Designing a minibinder against the flagellar protein FliJ

The target is FliJ, a flagellar protein from Oleispira. The site is a largely helical surface where aromatic and aliphatic side chains lie among glutamines and other polar residues.

Target sequence, possibly one domain of the protein: MSKQRVKRLGFVLKMAADKEQQDLKVWGQYQQKLEQEVGTLTQLEQYMTEYRSSLTSQHAAPIQGGQIQNTIAFIEQIKEASGHQQQQIDLVQQQAEGAKRVYLAARAKAEALRKLIEKLNLQAYALEEKQDQKMMDEFAARSARNRQL

Starting design, a minibinder of 67 residues: MSRLKRYKASKKRLEKRLATVREDYPNLSDEDIEKDKAHSRKMIKGQEFFIAQAKAERKAKGGKDDD

Co-folded model of the target and the binder:
């Protein structure tokens, strides 16, 4: 009976630990995606800096008019894309935060099961020690009574 | 027009400029022409980045490229 209960609790702990590891992997996947999306925004910011500096360094007047207009149009595209990219970062960050909460809950469940099993094992050991001491006390009392003959 | 179609149209305009700048400005020095071409190539790279980003977003949603 208690052997089957310990086996059942061990199985439940294994399932909780497996879920914890799966949830950790999912959170890690969202963190990796977040890093990629932030990298995209960084690239957009670098393009913005590069093309704004192009506006201040152009020299030839006849050719500069068309190229200035193209550069201004591209800067507006970068502004639009940066706004969209920030929204994507916010979304993925919320997804990563949600996955983190799921992982932490799974971790807490697995930890609680580990502590329960440890407590039950310590209680079983303490009971065994108590029973062994009671048997030794009874044996000694019986032996002392027999010596009085 | 979709964002992807706008990026492709912008790239096409830049490619045309790259191809025609010598003919459009025949009196400019070779150095000035090459500076313009280098700038156009840089802008084309930027549009290709936007195009790749938009295609990846559409593929993640299970869509196909816009026409």

All structures and effects described here come from computation, and none has been measured in an experiment.

The binder meets FliJ with two helices and the loop between them. In its second helix, F50 rests against target L44, F74, Q77, I78 and A81, with binder M43 and F49 covering nearby aromatic residues. Loop residues Y25 and L28 lie against target I63, and R6 in the first helix forms a salt bridge with target E80.

The first step is G to A at position 46, in the binder's second helix, and it is predicted to bind far better. The glycine only grazes target Y47 and F74, whereas the alanine's methyl group settles against F74. It probably fills a small gap, and alanine also favors a helix more than glycine does. Elsewhere, binder L14 gains contact with target N70. This becomes the best design so far.

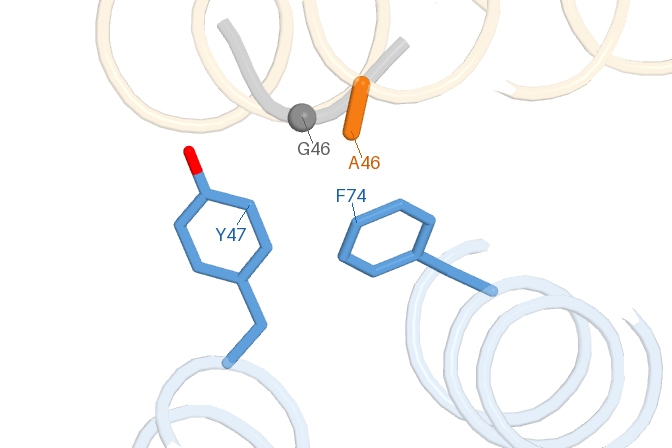
G to A at position 46 beside target Y47 and F74, with the old residue in gray, the new one in orange and the target's residues in blue. Throughout, dashed lines are the polar contacts of just the one model drawn; the text goes by what most predictions agree on, which may be fewer bonds.

With K to I at position 42, one turn earlier in that helix, predicted binding is about the same. The lysine's salt bridge to target E50 gives way to nonpolar contact with target Y51, and a few hydrogen bonds shift elsewhere. Gains and losses may roughly cancel, and K42 stays.

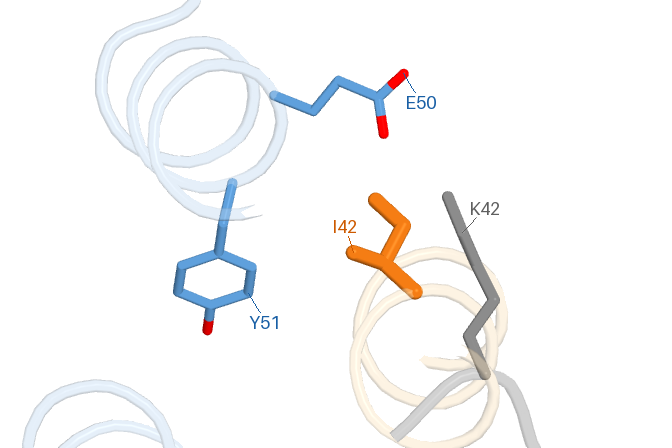
K to I at position 42, with target E50 and Y51.

The next step pairs A to D at position 46 with F to A at position 50, and the variant is predicted to bind far worse. Binder D46 loses the alanine's contact with target F74, A50 keeps no lasting hold on the target, and the binder sits differently. Putting a charge beside an aromatic ring and removing a large hydrophobic side chain could each be costly.

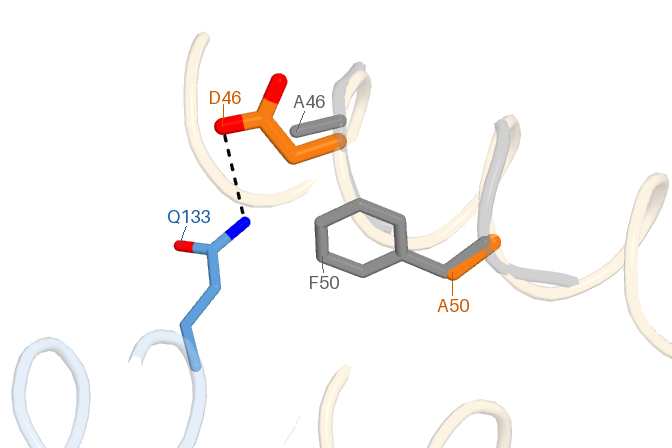
A to D at position 46 and F to A at position 50, with target Q133 and the old binder overlaid on the new pose.

Combining L to H at position 14 with F to P at position 50 also gives far worse predicted binding. Beforehand, binder L14 touches target N70, and F50 covers the patch around target F74 and I78. The variant cannot be placed reliably, so its contacts are unknown. Proline is a plausible cause, since it removes the ring and tends to break helices, but the histidine may contribute.

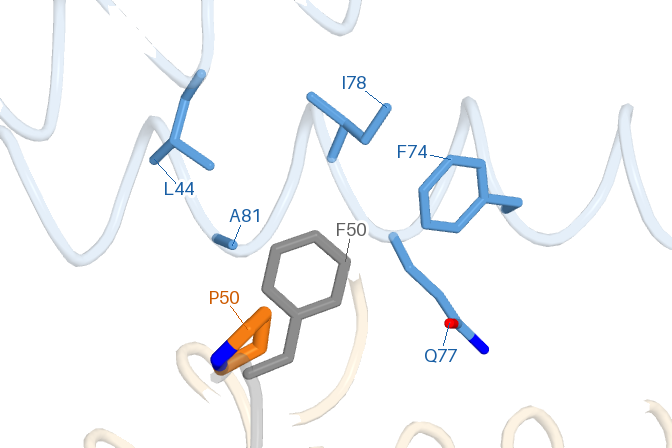
F to P at position 50, overlaid on the earlier pose with target L44, F74, Q77, I78 and A81.

A variant with Y to F at position 7 and K to F at position 42 is predicted to bind far worse. In the first helix, F7 still touches target Q77 but lacks the hydroxyl that bonded to target E80. Binder F42 trades the salt bridge for contact with target Y47, Y51 and F74, while binder M43 loses Y51. Since isoleucine gives up the same salt bridge harmlessly, the missing hydroxyl or crowding by the new ring is the likelier explanation.

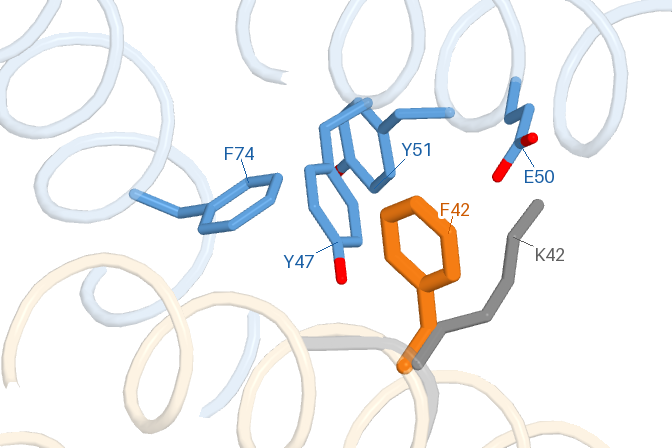
K to F at position 42 among target Y47, E50, Y51 and F74, with the old binder overlaid on the new pose.

Changing R to K at position 3, near the start of the first helix, leaves predicted binding essentially unchanged. The arginine lies against target E80 and H84 and hydrogen bonds to the histidine, while the lysine makes no consistent contact. These interactions at the edge of the site seem to add little. The substitution is not kept.

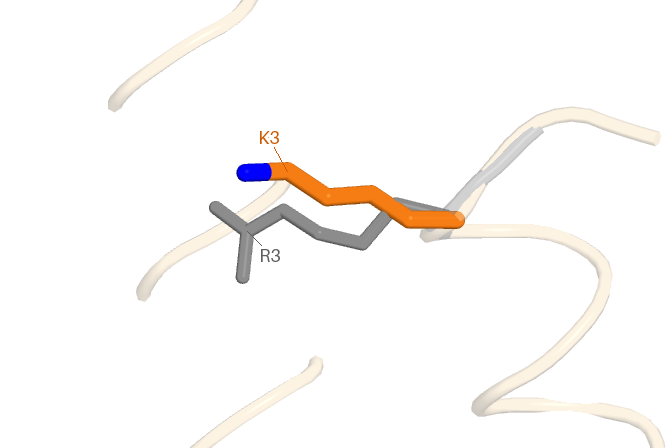
R to K at position 3, with no target residue near enough to be drawn.

Together, S to I at position 10 and D to L at position 36 are predicted to make binding far worse. In the best design so far, S10 hydrogen bonds to target Q77, and D36 bonds to target Q67 while touching I63. No dependable arrangement emerges for the variant. Neither new side chain can form hydrogen bonds, which may leave the two glutamines poorly matched.

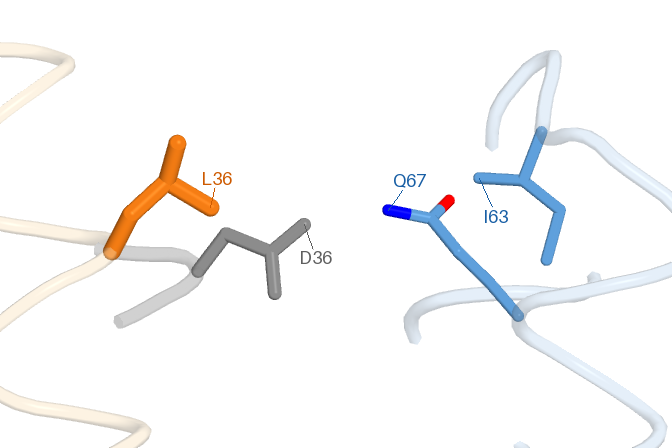
D to L at position 36, with target I63 and Q67.

The following step, F to W at position 50 with Q to Y at position 53, is expected to bind far worse. Binder Q53 had hydrogen bonded to target Q85 and the backbone of A81, next to the patch that F50 covers. Two larger rings a turn apart may not fit there, though the modelled complex is too uncertain to show this.

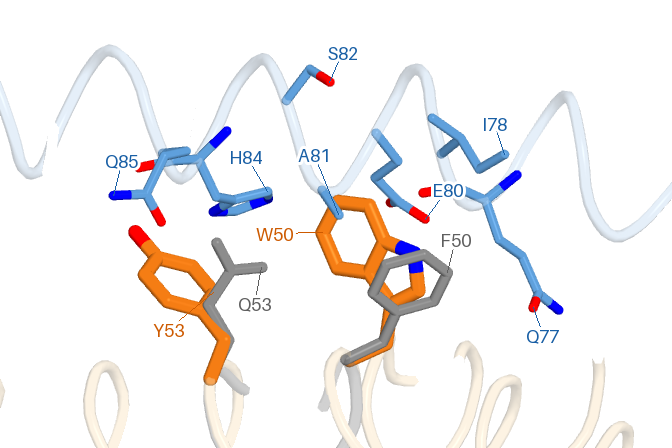
F to W at position 50 and Q to Y at position 53, overlaid on the earlier pose near target Q77, I78, A81 and Q85.

Three substitutions come together next: R to M at position 6, Y to W at position 7 and D to S at position 32. The design is predicted to bind worse. Binder W7 reaches target F74, Q77 and I78, but target E80 loses both the tyrosine's hydrogen bond and the arginine's salt bridge. Position 32 hardly meets the target in either form. The added nonpolar contact apparently fails to repay the lost polar bonds, and binder E57 also ends up near the like charge of target E37.

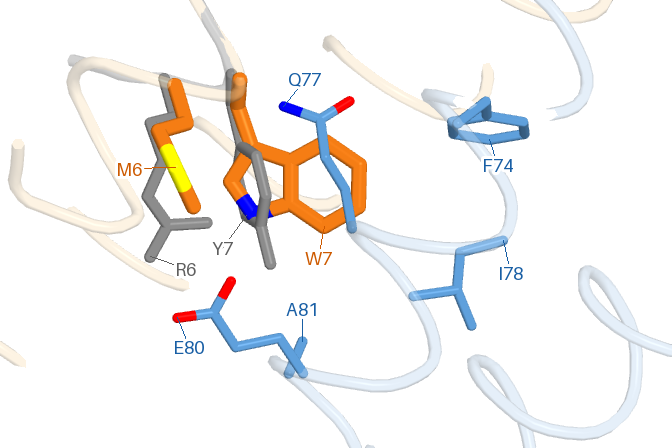
R to M at position 6 and Y to W at position 7 near target F74, Q77, I78 and E80, with the old binder overlaid on the new pose.

On its own, R to Y at position 13 is predicted to bind worse. Both side chains merely brush target N70 from the first helix, so their own contacts do not explain the result. The effect may be indirect, as binder L14 loses target N70 and binder R17 loses its hold on target Q67.

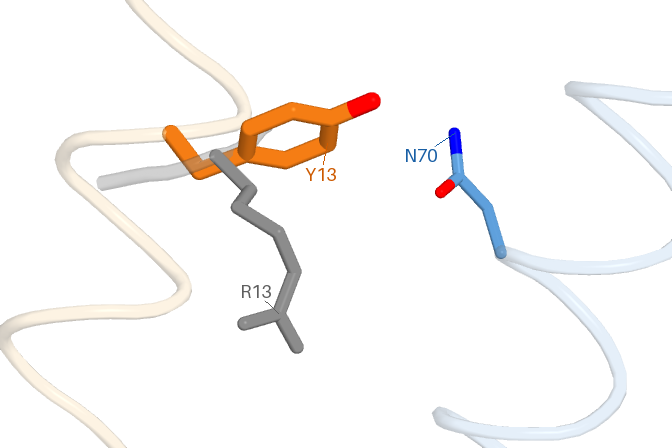
R to Y at position 13, with target N70.

Pairing R to W at position 17 with H to D at position 39 yields a design predicted to bind better. Where the arginine hydrogen bonded to target Q67, the tryptophan spreads across I63, G66 and Q67; a glycine on the target plausibly leaves room for a broad ring. Binder D39 exchanges the histidine's hydrogen bond to target T71 for one to Y51, although it sits near the negative charge of target E50. Either substitution could be responsible, and both join A46 in the best design so far.

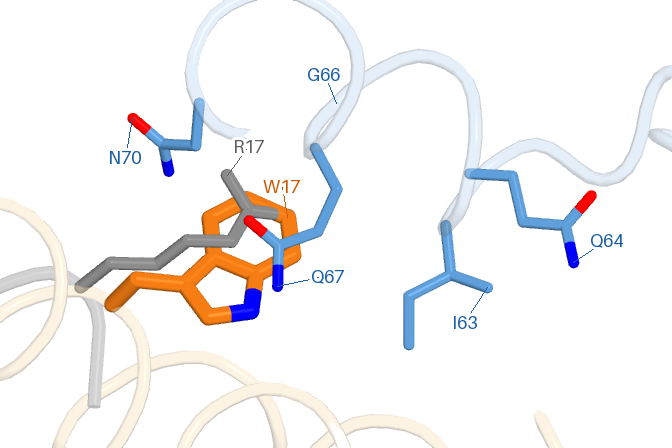
R to W at position 17, with target I63, Q64, G66, Q67 and N70.

Against that design, S to Y at position 10 with Q to M at position 47 is predicted to bind worse. Binder Y10 lies along target A73, F74 and Q77 and bonds to the target backbone, and M47 touches F74 and Q77. However, both original side chains hydrogen bonded to Q77, and neither replacement does. Binder D39 and S40 lose hydrogen bonds too, so the added bulk may disturb the fit further along.

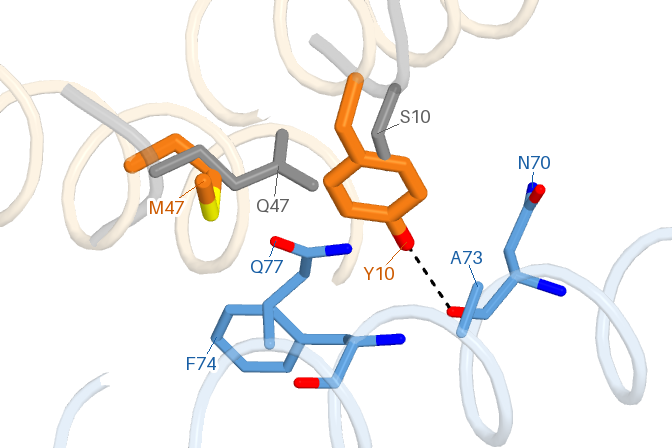
S to Y at position 10 and Q to M at position 47, with target N70, A73, F74 and Q77.

Another step combines L to F at position 28, D to N at position 32 and M to P at position 43, and predicted binding is far worse. Previously, binder L28 rests on target I63, D32 skims it, and M43 spans target Y51 and F74. The variant has no trustworthy placement. A proline in the middle of the second helix is the natural suspect, though its effect is not isolated.

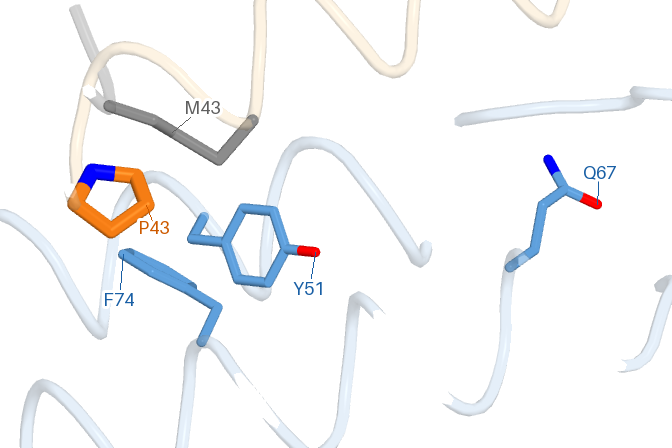
M to P at position 43, with target Y51, Q67 and F74.

The single substitution L to F at position 14 is predicted to bind far worse. The ring keeps the leucine's contact with target N70 and adds F74, yet binder D39 loses its hydrogen bond to target Y51, and binder K42 its salt bridge. The larger residue may shift how the helices sit, but the contacts do not account well for so large a drop.

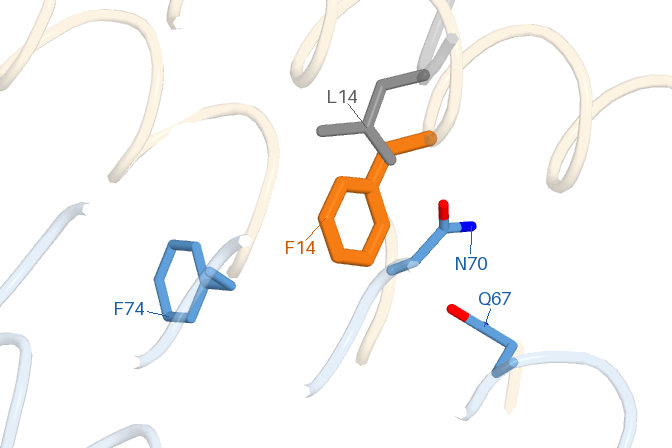
L to F at position 14, with target Q67, N70 and F74.

With Q to M at position 47 and F to N at position 50, the design is predicted to bind far worse, and its position on FliJ is unresolved. Methionine is ill suited to replace the glutamine's hydrogen bond to target Q77. A short, polar asparagine is probably also a poor cover for target L44, F74 and I78, where the phenylalanine sat.

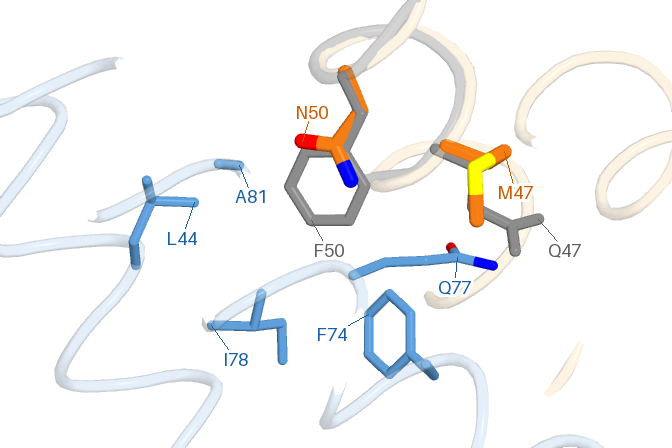
Q to M at position 47 and F to N at position 50, overlaid on the earlier pose with target L44, F74, Q77, I78 and A81.

The step combining L to V at position 28, Q to I at position 47 and F to M at position 50 is predicted to bind better. In the loop, V28 touches target A60 as well as I63. Binder I47 stays against target F74 without the bond to Q77, and M50 retains target Q77, I78 and A81 while giving up L44 and F74. Elsewhere, binder K35 reaches target S57, and D39 leaves target E50 and Y51 to bond with H59. Methionine may work because it is hydrophobic, flexible and comfortable in a helix, but the gain belongs to the set, and all three are kept.

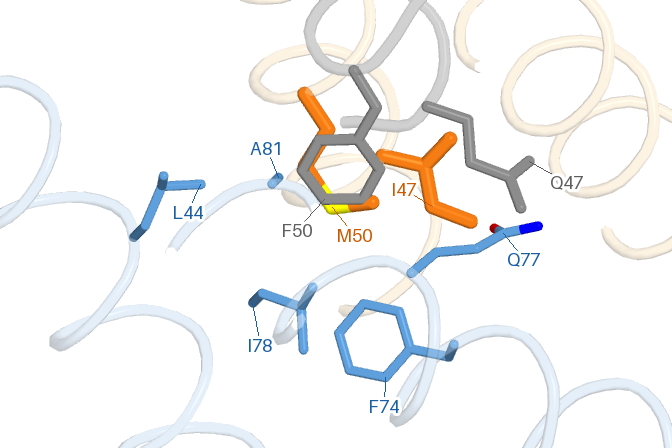
Q to I at position 47 and F to M at position 50, with target L44, F74, Q77, I78 and A81.

This is the best design overall, carrying W17, V28, D39, A46, I47 and M50, and it is predicted to bind far better than the starting design.

Final sequence: MSRLKRYKASKKRLEKWLATVREDYPNVSDEDIEKDKADSRKMIKAIEFMIAQAKAERKAKGGKDDD

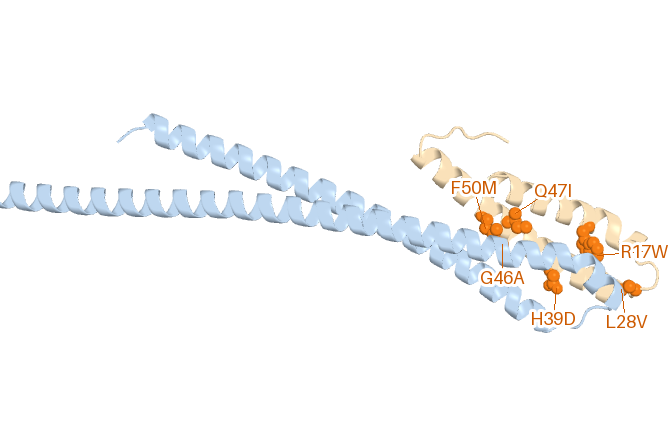
The whole final complex, with the target in pale blue, the binder in pale orange and the side chains that differ from the start as orange spheres.

The predictions favor a nonpolar face on the binder's second helix, with M43, A46, I47, F49 and M50 covering the surface around target Y47, Y51, F74 and I78. Alanine at position 46 has the clearest support, as the only gain from a lone substitution. Position 50 appears to suit phenylalanine or methionine; designs with alanine, asparagine, proline or tryptophan there fare far worse, though each carries a second substitution. Around target I63, the favored design places a broad ring at position 17 and a small branched residue at position 28.

Polar partners surround these patches: binder R6 and Y7 for target E80, S10 for target Q77, D36 and S40 for target Q67, and Q53 for target Q85. The predictions favor keeping these, along with R13 and L14, while the contacts of binder R3 and K42 seem dispensable. They argue against proline in the second helix, a charge at position 46, and aromatic bulk at positions 10, 13, 14 or 42, even where a larger side chain touches more of the target.